User: The target is an SCP domain-containing protein from Phytophthora: MAYIKTSIALLLVLAAGISDATNLRQETRELAQMTGDSDLGAALLARVNKERASHGLPALCSNKKLKVAAERHVKDQSSTDFMSDAGTDNSTPAQRAAAAGFKCSNVKENIDQGSPDVETVFQNWMKGEGRANILGNFNMVGTAYAYNTNTFNKHHWVQVFAVGAQETCDP
The starting design is a 75-residue minibinder: MTYEELARALRREGLPEELVEDFKEEFRYLFEHPGDRSGMAAFFRRMAEKYGRAAVLELYRAFQRAYLEVERRHQ

Predicted starting complex, target first:
């Protein structure tokens, strides 16, 4: 439901032009939801890196292979409203990263369901077991988001953290 | 939709009563505190340890079916 309304609202704003700051802000948020689970993933990574910087930690870089692994899992979780590190096919985070071609040496994962925005996801992870991964000794990350109007939780988030000594950062 | 409507629909899925009751307590917490998801990973691990991963996966699949049933009735 929200994805369809967001797409229609964006088209109407573009056709009518920008009328005021309130409408622009709402349409910009709706565009981010429509154009990309990847845009929300980038925003979540930026929030994580801000926190890492405040602790004197190096920033994590994005990696396409870890993003593929995160996308696979978030789609699996969002189709079933299931919250687990193990996929419905019993795959582990490390197995999903390896299947995406990432040469793994330490893979961890944060998952969240029901949080409508980046700050809520981030705070839930920082208050719980996800904090250790956010502040962990990793160098690479893949982030994914999915929305499914047919699930109770609707909003689904996955972040995969890894050490990739022979992997490269996305540009 | 209310928590009670969803709980009744979930019970019709035929899952073990103890498993359903443990899930309901966590789920009631989410209804009462919708922005606090910080305990979800630990809860999942406890459920999987007690009942096995396969049973917990079937619970979540049953929950999805129950949710869609209740949503359909509100149309």
């Amino acid at each position: 439901m929200a994805y369809i309304k967001t797409s229609i609202a964006l088209l109407l704003v573009l056709a009518a032009g920008i009328s005021d700051a309130t409408n622009l802000r709402q349409e910009t948020r709706e565009l981010a939801q429509m154009t990309g689970d990847s845009d929300l993933g980038a925003a979540l990574l930026a929030r994580v890196n801000k926190e890492r910087a405040s602790h004197g930690l190096p920033a994590l870089c994005s990696n396409k292979k870890l993003k593929v692994a995160a996308e696979r899992h978030v789609k699996d979780q969002s189709s079933t409203d299931f919250m687990s590190d193990a996929g419905t096919d019993n795959s582990t985070p490390a197995q999903r990263a390896a299947a995406a071609g990432f040469k793994c040496s330490n893979v961890k994962e944060n998952i969240d369901q029901g949080s409508p925005d980046v700050e809520t996801v981030f705070q839930n992870w920082m208050k719980g077991e996800g904090r250790a991964n956010i502040l962990g000794n990793f160098n690479m990350v893949g982030t994914a988001y999915a929305y499914n109007t047919n699930t109770f939780n609707k909003h689904h988030w996955v972040q995969v953290f890894a050490v990739g000594a022979q992997e490269t950062c996305d540009p | 939709m209310t928590y009670e409507e969803l709980a009744r629909a979930l019970r019709r899925e035929g899952l073990p009563e103890e498993l359903v009751e443990d899930f309901k307590e966590e789920f009631r917490y989410l209804f009462e505190h919708p922005g606090d998801r910080s305990g979800m990973a630990a809860f999942f691990r406890r459920m999987a340890e007690k009942y096995g991963r396969a049973a917990v996966l079937e619970l979540y699949r049953a929950f999805q079916r129950a949710y869609l049933e209740v949503e359909r009735r509100h149309q």
What is the site like?

Reply: It is mostly loops, around target residues 80–90 and 149–154, with strand residues I111 to Q113 and helical residues including N124, K127 and E129. Every structure and outcome here is computed by a predictive model, not measured. Each trial mutates the best binder so far, called the reference, and is compared with it.

User: Would R37E, in a binder loop, likely compromise the hold on the target?

Reply: The start has no reliable pose, so R37 has no assignable partners. Yes, the predicted hold weakens. The variant's placement is also uncertain, so contacts cannot explain why.

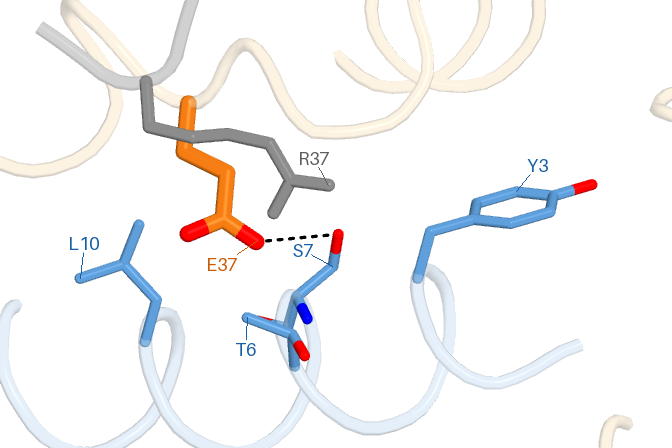
R37E near target Y3, T6, S7 and L10, with the old binder overlaid on the new pose, the old side chain gray, the new orange and target residues blue. Each close-up shows one of several predicted models, with close polar atoms joined by dashes; a bond that most other predictions lack is treated as absent in the text.

User: Assess whether R53L, in helix 4, damages predicted binding.

Reply: It does; modelled binding suffers. Neither version docks convincingly, leaving the cause open.

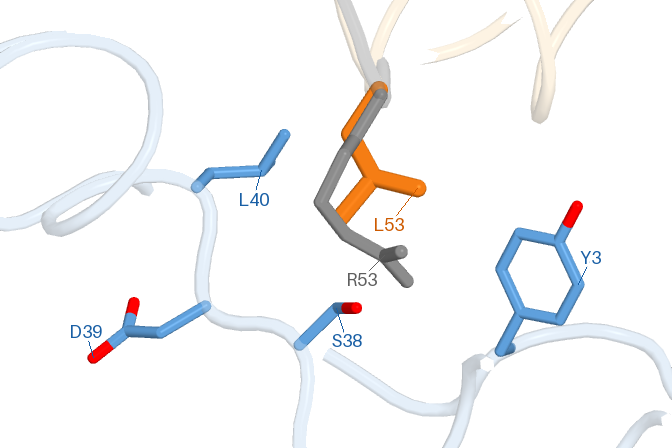
R53L near target Y3, S38, D39 and L40, with the binders overlaid.

User: Does A42K, in helix 3, reduce the expected affinity?

Reply: Yes, predicted affinity seems to decrease. There is again no trustworthy interface to interpret.

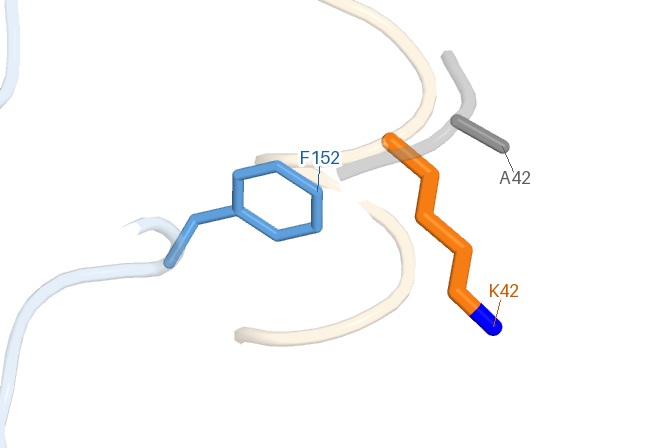
A42K near target F152, with the binders overlaid.

User: Is the effect of R45M+R61V+F63K, in helices 3 and 4, positive, negative, or null?

Reply: Negative for computed affinity. With simultaneous mutations and no settled pose, none can be singled out.

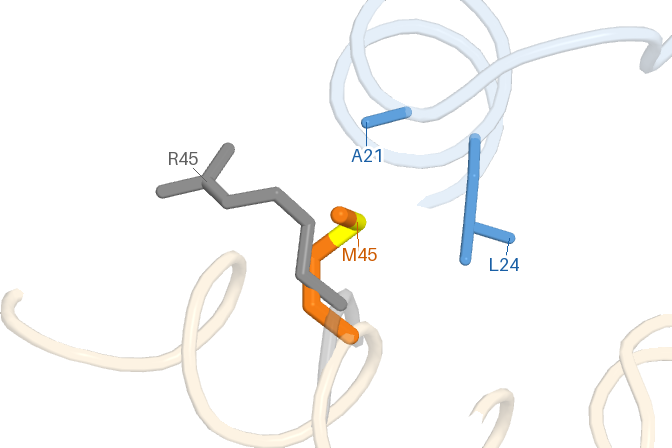
R45M near target A21 and L24, with the binders overlaid.

User: What happens with L6F+R37K+Q64L, in helix 1, the loop and helix 4?

Reply: Predicted affinity falls, and the docking is too uncertain to say why. The start remains the reference.

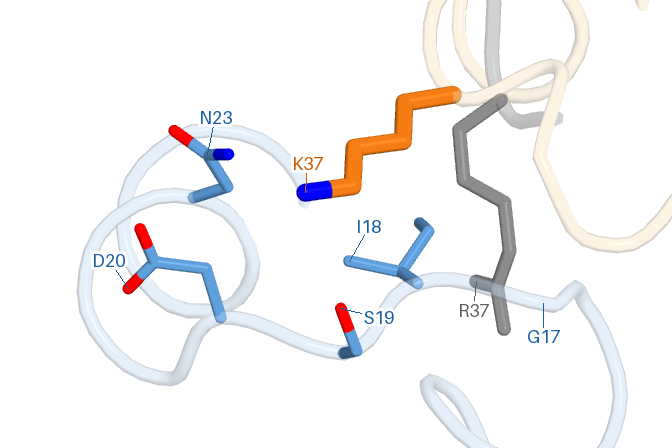
R37K near target G17 to D20 and N23, with the binders overlaid.

User: Would F44N, in helix 3, likely compromise the hold?

Reply: Unlikely; the predicted hold tightens greatly, making this the reference. The binder now has a defined pose, with N44 lying against target F82 and hydrogen-bonding to the target's M83 backbone. A small polar side chain plausibly suits that exposed backbone better than a bulky ring.

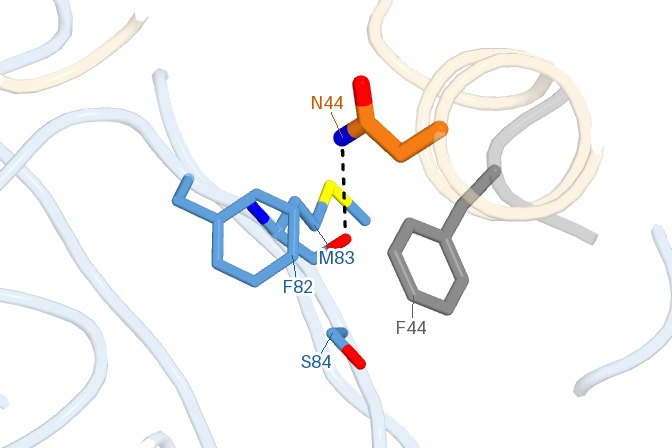
F44N with target F82, M83 and S84.

User: Binder A48, in helix 3, has no stable partner. Assess whether A48E damages predicted binding.

Reply: It doesn't; modelled binding improves, and A48E is kept. E48 hydrogen-bonds to target S84, so its reach probably helps. Binder L6 also meets target F152, and binder R37 trades packing against target Q113 for a bond to its backbone and contact with G114. Binder N44 loses its F82 contact and backbone bond.

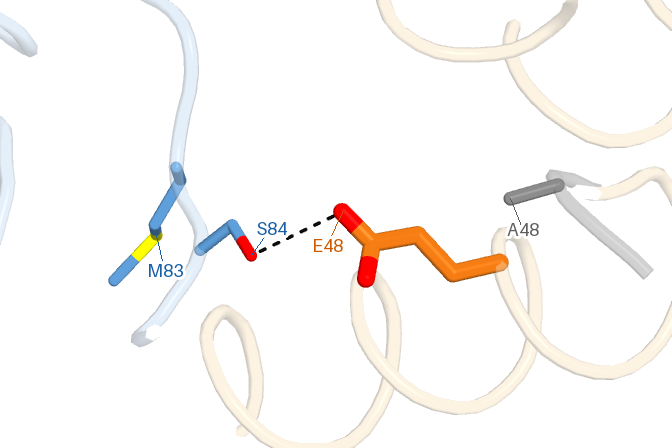
A48E with target M83 and S84.

User: Binder F31, in helix 2, touches target F152. In helix 4, R53 hydrogen-bonds to target S84, N90 and the A86 and G87 backbones, while L68 touches target N150. Does F31I+R53P+L68Y reduce expected affinity?

Reply: Yes, predicted affinity drops sharply. I31 still reaches F152, but P53 and Y68 have no lasting partners. Proline cannot replace arginine's hydrogen bonds and may distort the helix, though this trial does not isolate it.

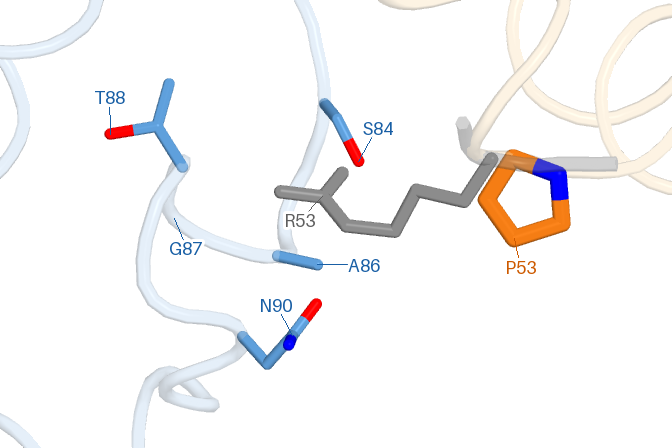
R53P with target S84, A86, G87, T88 and N90.

User: Binder L30, in helix 2, contacts target F152, while A41, in helix 3, grazes target M83 and I111, and L68 meets target N150. Is L30F+A41L+L68V positive, negative, or null?

Reply: Negative for computed affinity. L41 settles against target M83, S84 and I111, and V68 retains N150, but F30 only brushes F152. The binder loop loses hydrogen bonds from G35 to target N124 and from R37 to target Q113, so added bulk may displace it.

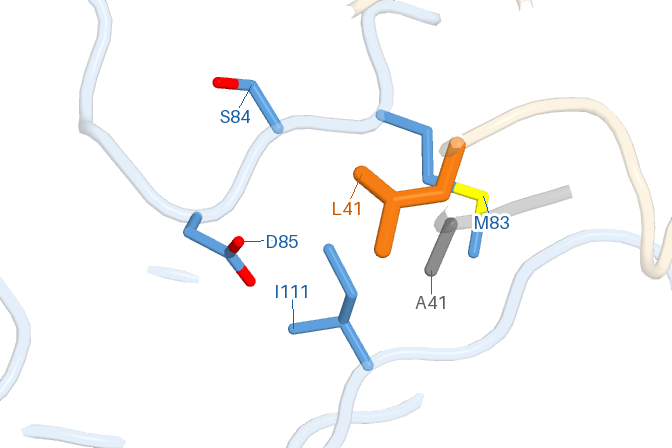
A41L with target M83, S84, D85 and I111.

User: Binder N44 now rests against target M83. What happens with N44L?

Reply: Predicted affinity falls steeply. L44 still touches M83, but binder L6, L30 and F31 all lose target F152. Like phenylalanine, leucine may be too bulky and nonpolar here for the binder to seat well.

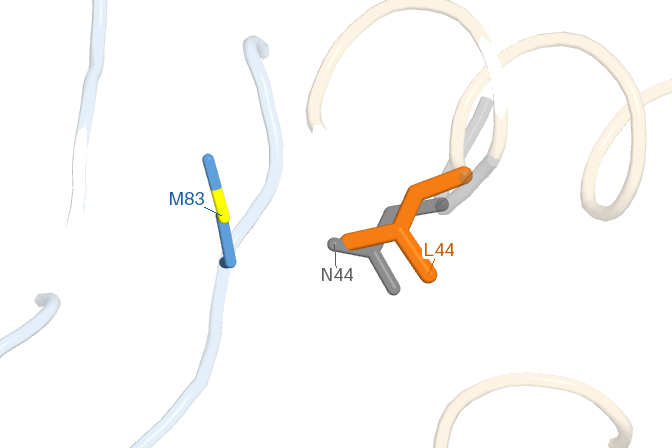
N44L with target M83.

User: In the binder loop, S38 sits against target N124 and K127. Would S38T likely compromise the hold?

Reply: Yes, the predicted hold weakens greatly. T38 keeps both neighbours, but the backbones of binder G35 and R37 lose their hydrogen bonds to N124. The extra methyl group may push a closely fitted loop out of position.

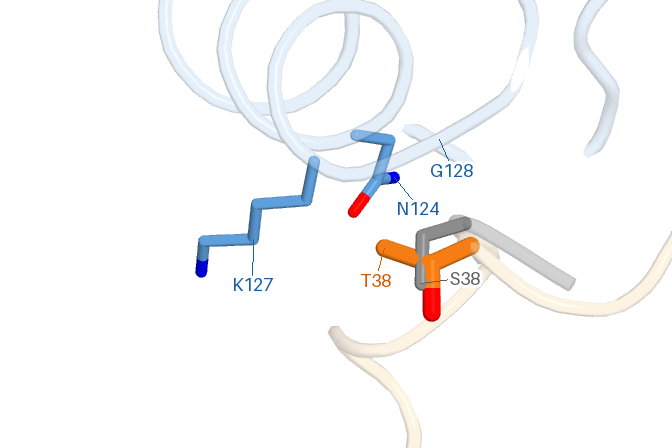
S38T with target N124, K127 and G128.

User: Binder D36 skims target N124 and K127. Its neighbour R37 touches target G114 and bonds to Q113, N124 and N153, while binder E48 bonds to target S84. Assess whether D36T+R37N+E48Y damages predicted binding.

Reply: It does; modelled binding suffers badly. N37 hydrogen-bonds to target D112, Q113 and N124, and Y48 lies against target F82 and S84. However, T36 has no steady partner, and binder S38 loses N124 and K127. A disturbed loop may outweigh the new contacts, but the mutations' effects cannot be separated.

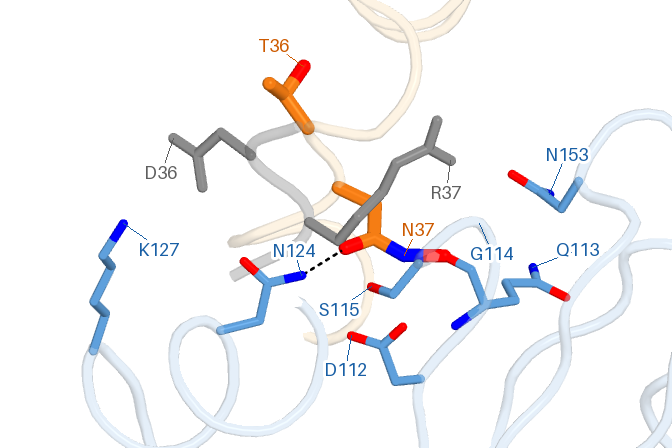
D36T+R37N with target D112 to S115, N124, K127 and N153.

User: Binder Y67, in helix 4, covers target N150, T151 and F152 and hydrogen-bonds to K154. Does Y67V reduce expected affinity?

Reply: No, predicted affinity seems steady, and the reference stays. V67 keeps only F152, but binder F27 gains that ring too, and binder E71 forms a salt bridge with target K154. These may compensate.

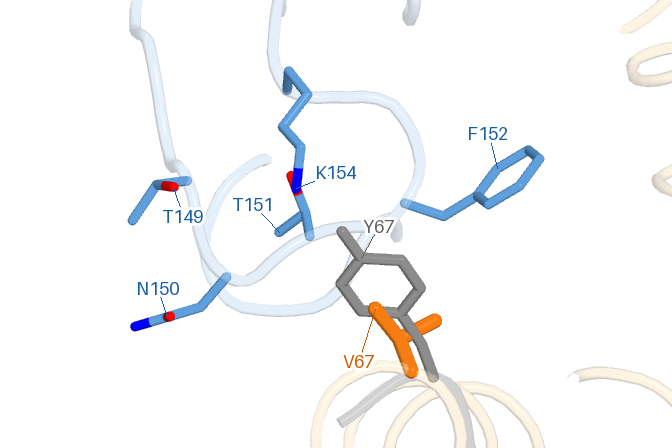
Y67V with target T149 to F152 and K154.

User: Binder F27, in helix 2, lacks a stable partner, and N44 touches target M83. In helix 4, Q64 contacts target T80 and bonds to the S79 backbone. Is F27L+N44S+Q64H positive, negative, or null?

Reply: Positive for computed affinity, so this becomes the reference. L27 reaches target F152, S44 adds a hydrogen bond to the M83 backbone, and H64 keeps T80. Binder L57 and Y60 gain target T88 and M83 respectively, while binder R37 and R53 lose bonds to the target backbone. Closer packing may explain the gain, which belongs to the mutations as a group.

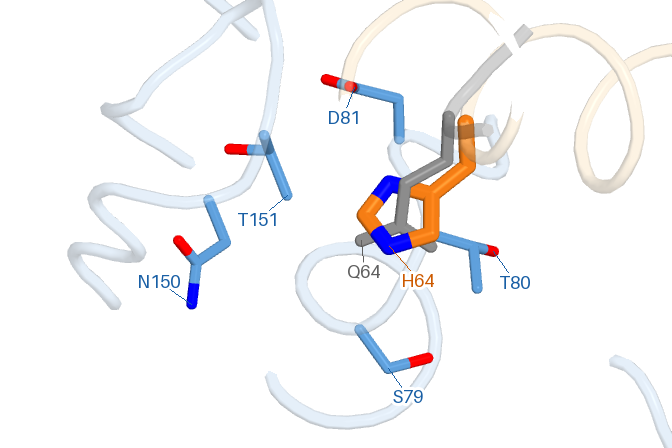
Q64H with target S79, T80, D81, N150 and T151.

User: Binder L68 still contacts target N150. What happens with L68V alone?

Reply: Predicted affinity holds about steady, and the reference keeps leucine. V68 only grazes N150, suggesting that this contact matters little. The earlier loss with L30F+A41L+L68V therefore more likely comes from the other mutations, although the reference differs.

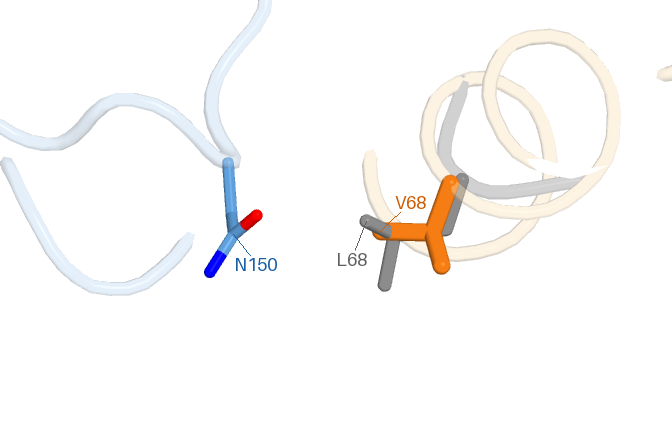
L68V with target N150.

User: Binder S38 touches target N124 and K127. In helix 3, R45 forms salt bridges with target D85 and E129, and in helix 4, Y60 lies against target F82 and M83. Would S38D+R45N+Y60D likely compromise the hold?

Reply: Yes, the predicted hold weakens severely, and no reliable pose remains. Removing a positive charge beside acidic residues, replacing an aromatic ring with a charge and altering the loop could each contribute.

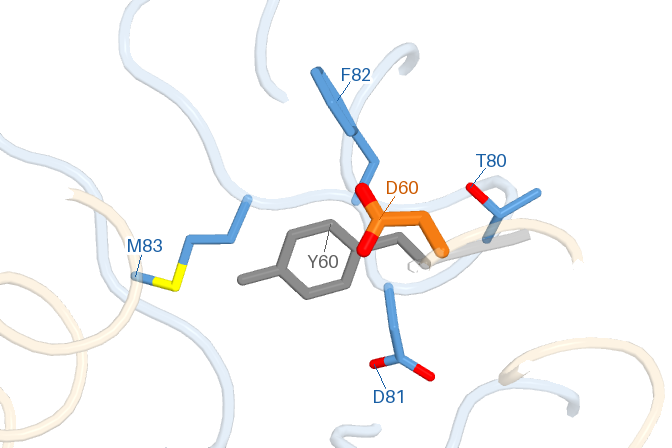
Y60D overlaid on the earlier pose, with target T80 to M83.

User: Which design ranks best overall?

Reply: The one carrying F27L+F44S+A48E+Q64H relative to the start. It has a confidently modelled interface and far better predicted binding than the start: MTYEELARALRREGLPEELVEDFKEELRYLFEHPGDRSGMAAFSRRMEEKYGRAAVLELYRAFHRAYLEVERRHQ

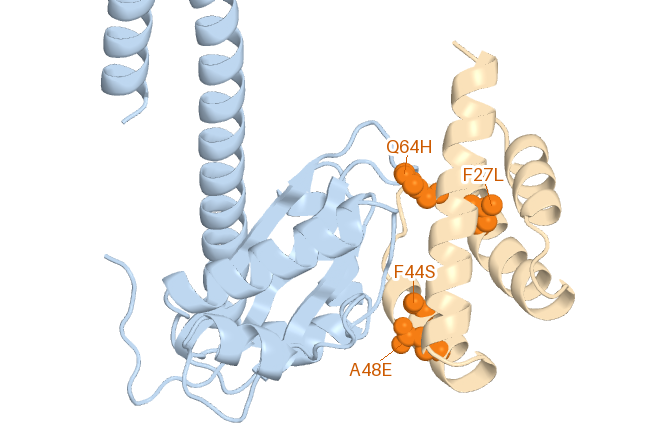
The whole complex, with the target pale blue, the binder pale orange and side chains that differ from the start as orange spheres.

User: What does this target want from a binder?

Reply: The predictions favor a hydrophobic pocket around target F152, formed by binder L6, L27, L30, F31, F63 and Y67. They also favor nonpolar cover for target F82 and M83, supplied by binder M40, L57 and Y60. Beside that patch, binder position 44 does best small and polar, as serine or asparagine, and glutamate at 48 reaches target S84.

The favored binder loop, G35 to S38, offers backbone hydrogen bonds to target N124. Binder R45 pairs with target D85 and E129, though its contribution is never isolated. Valine is tolerated at binder position 67 or 68, without benefit.

The predictions disfavor large hydrophobic residues at binder position 44, even a modest enlargement to threonine at 38, and combinations that put proline at 53 or aspartate at 60.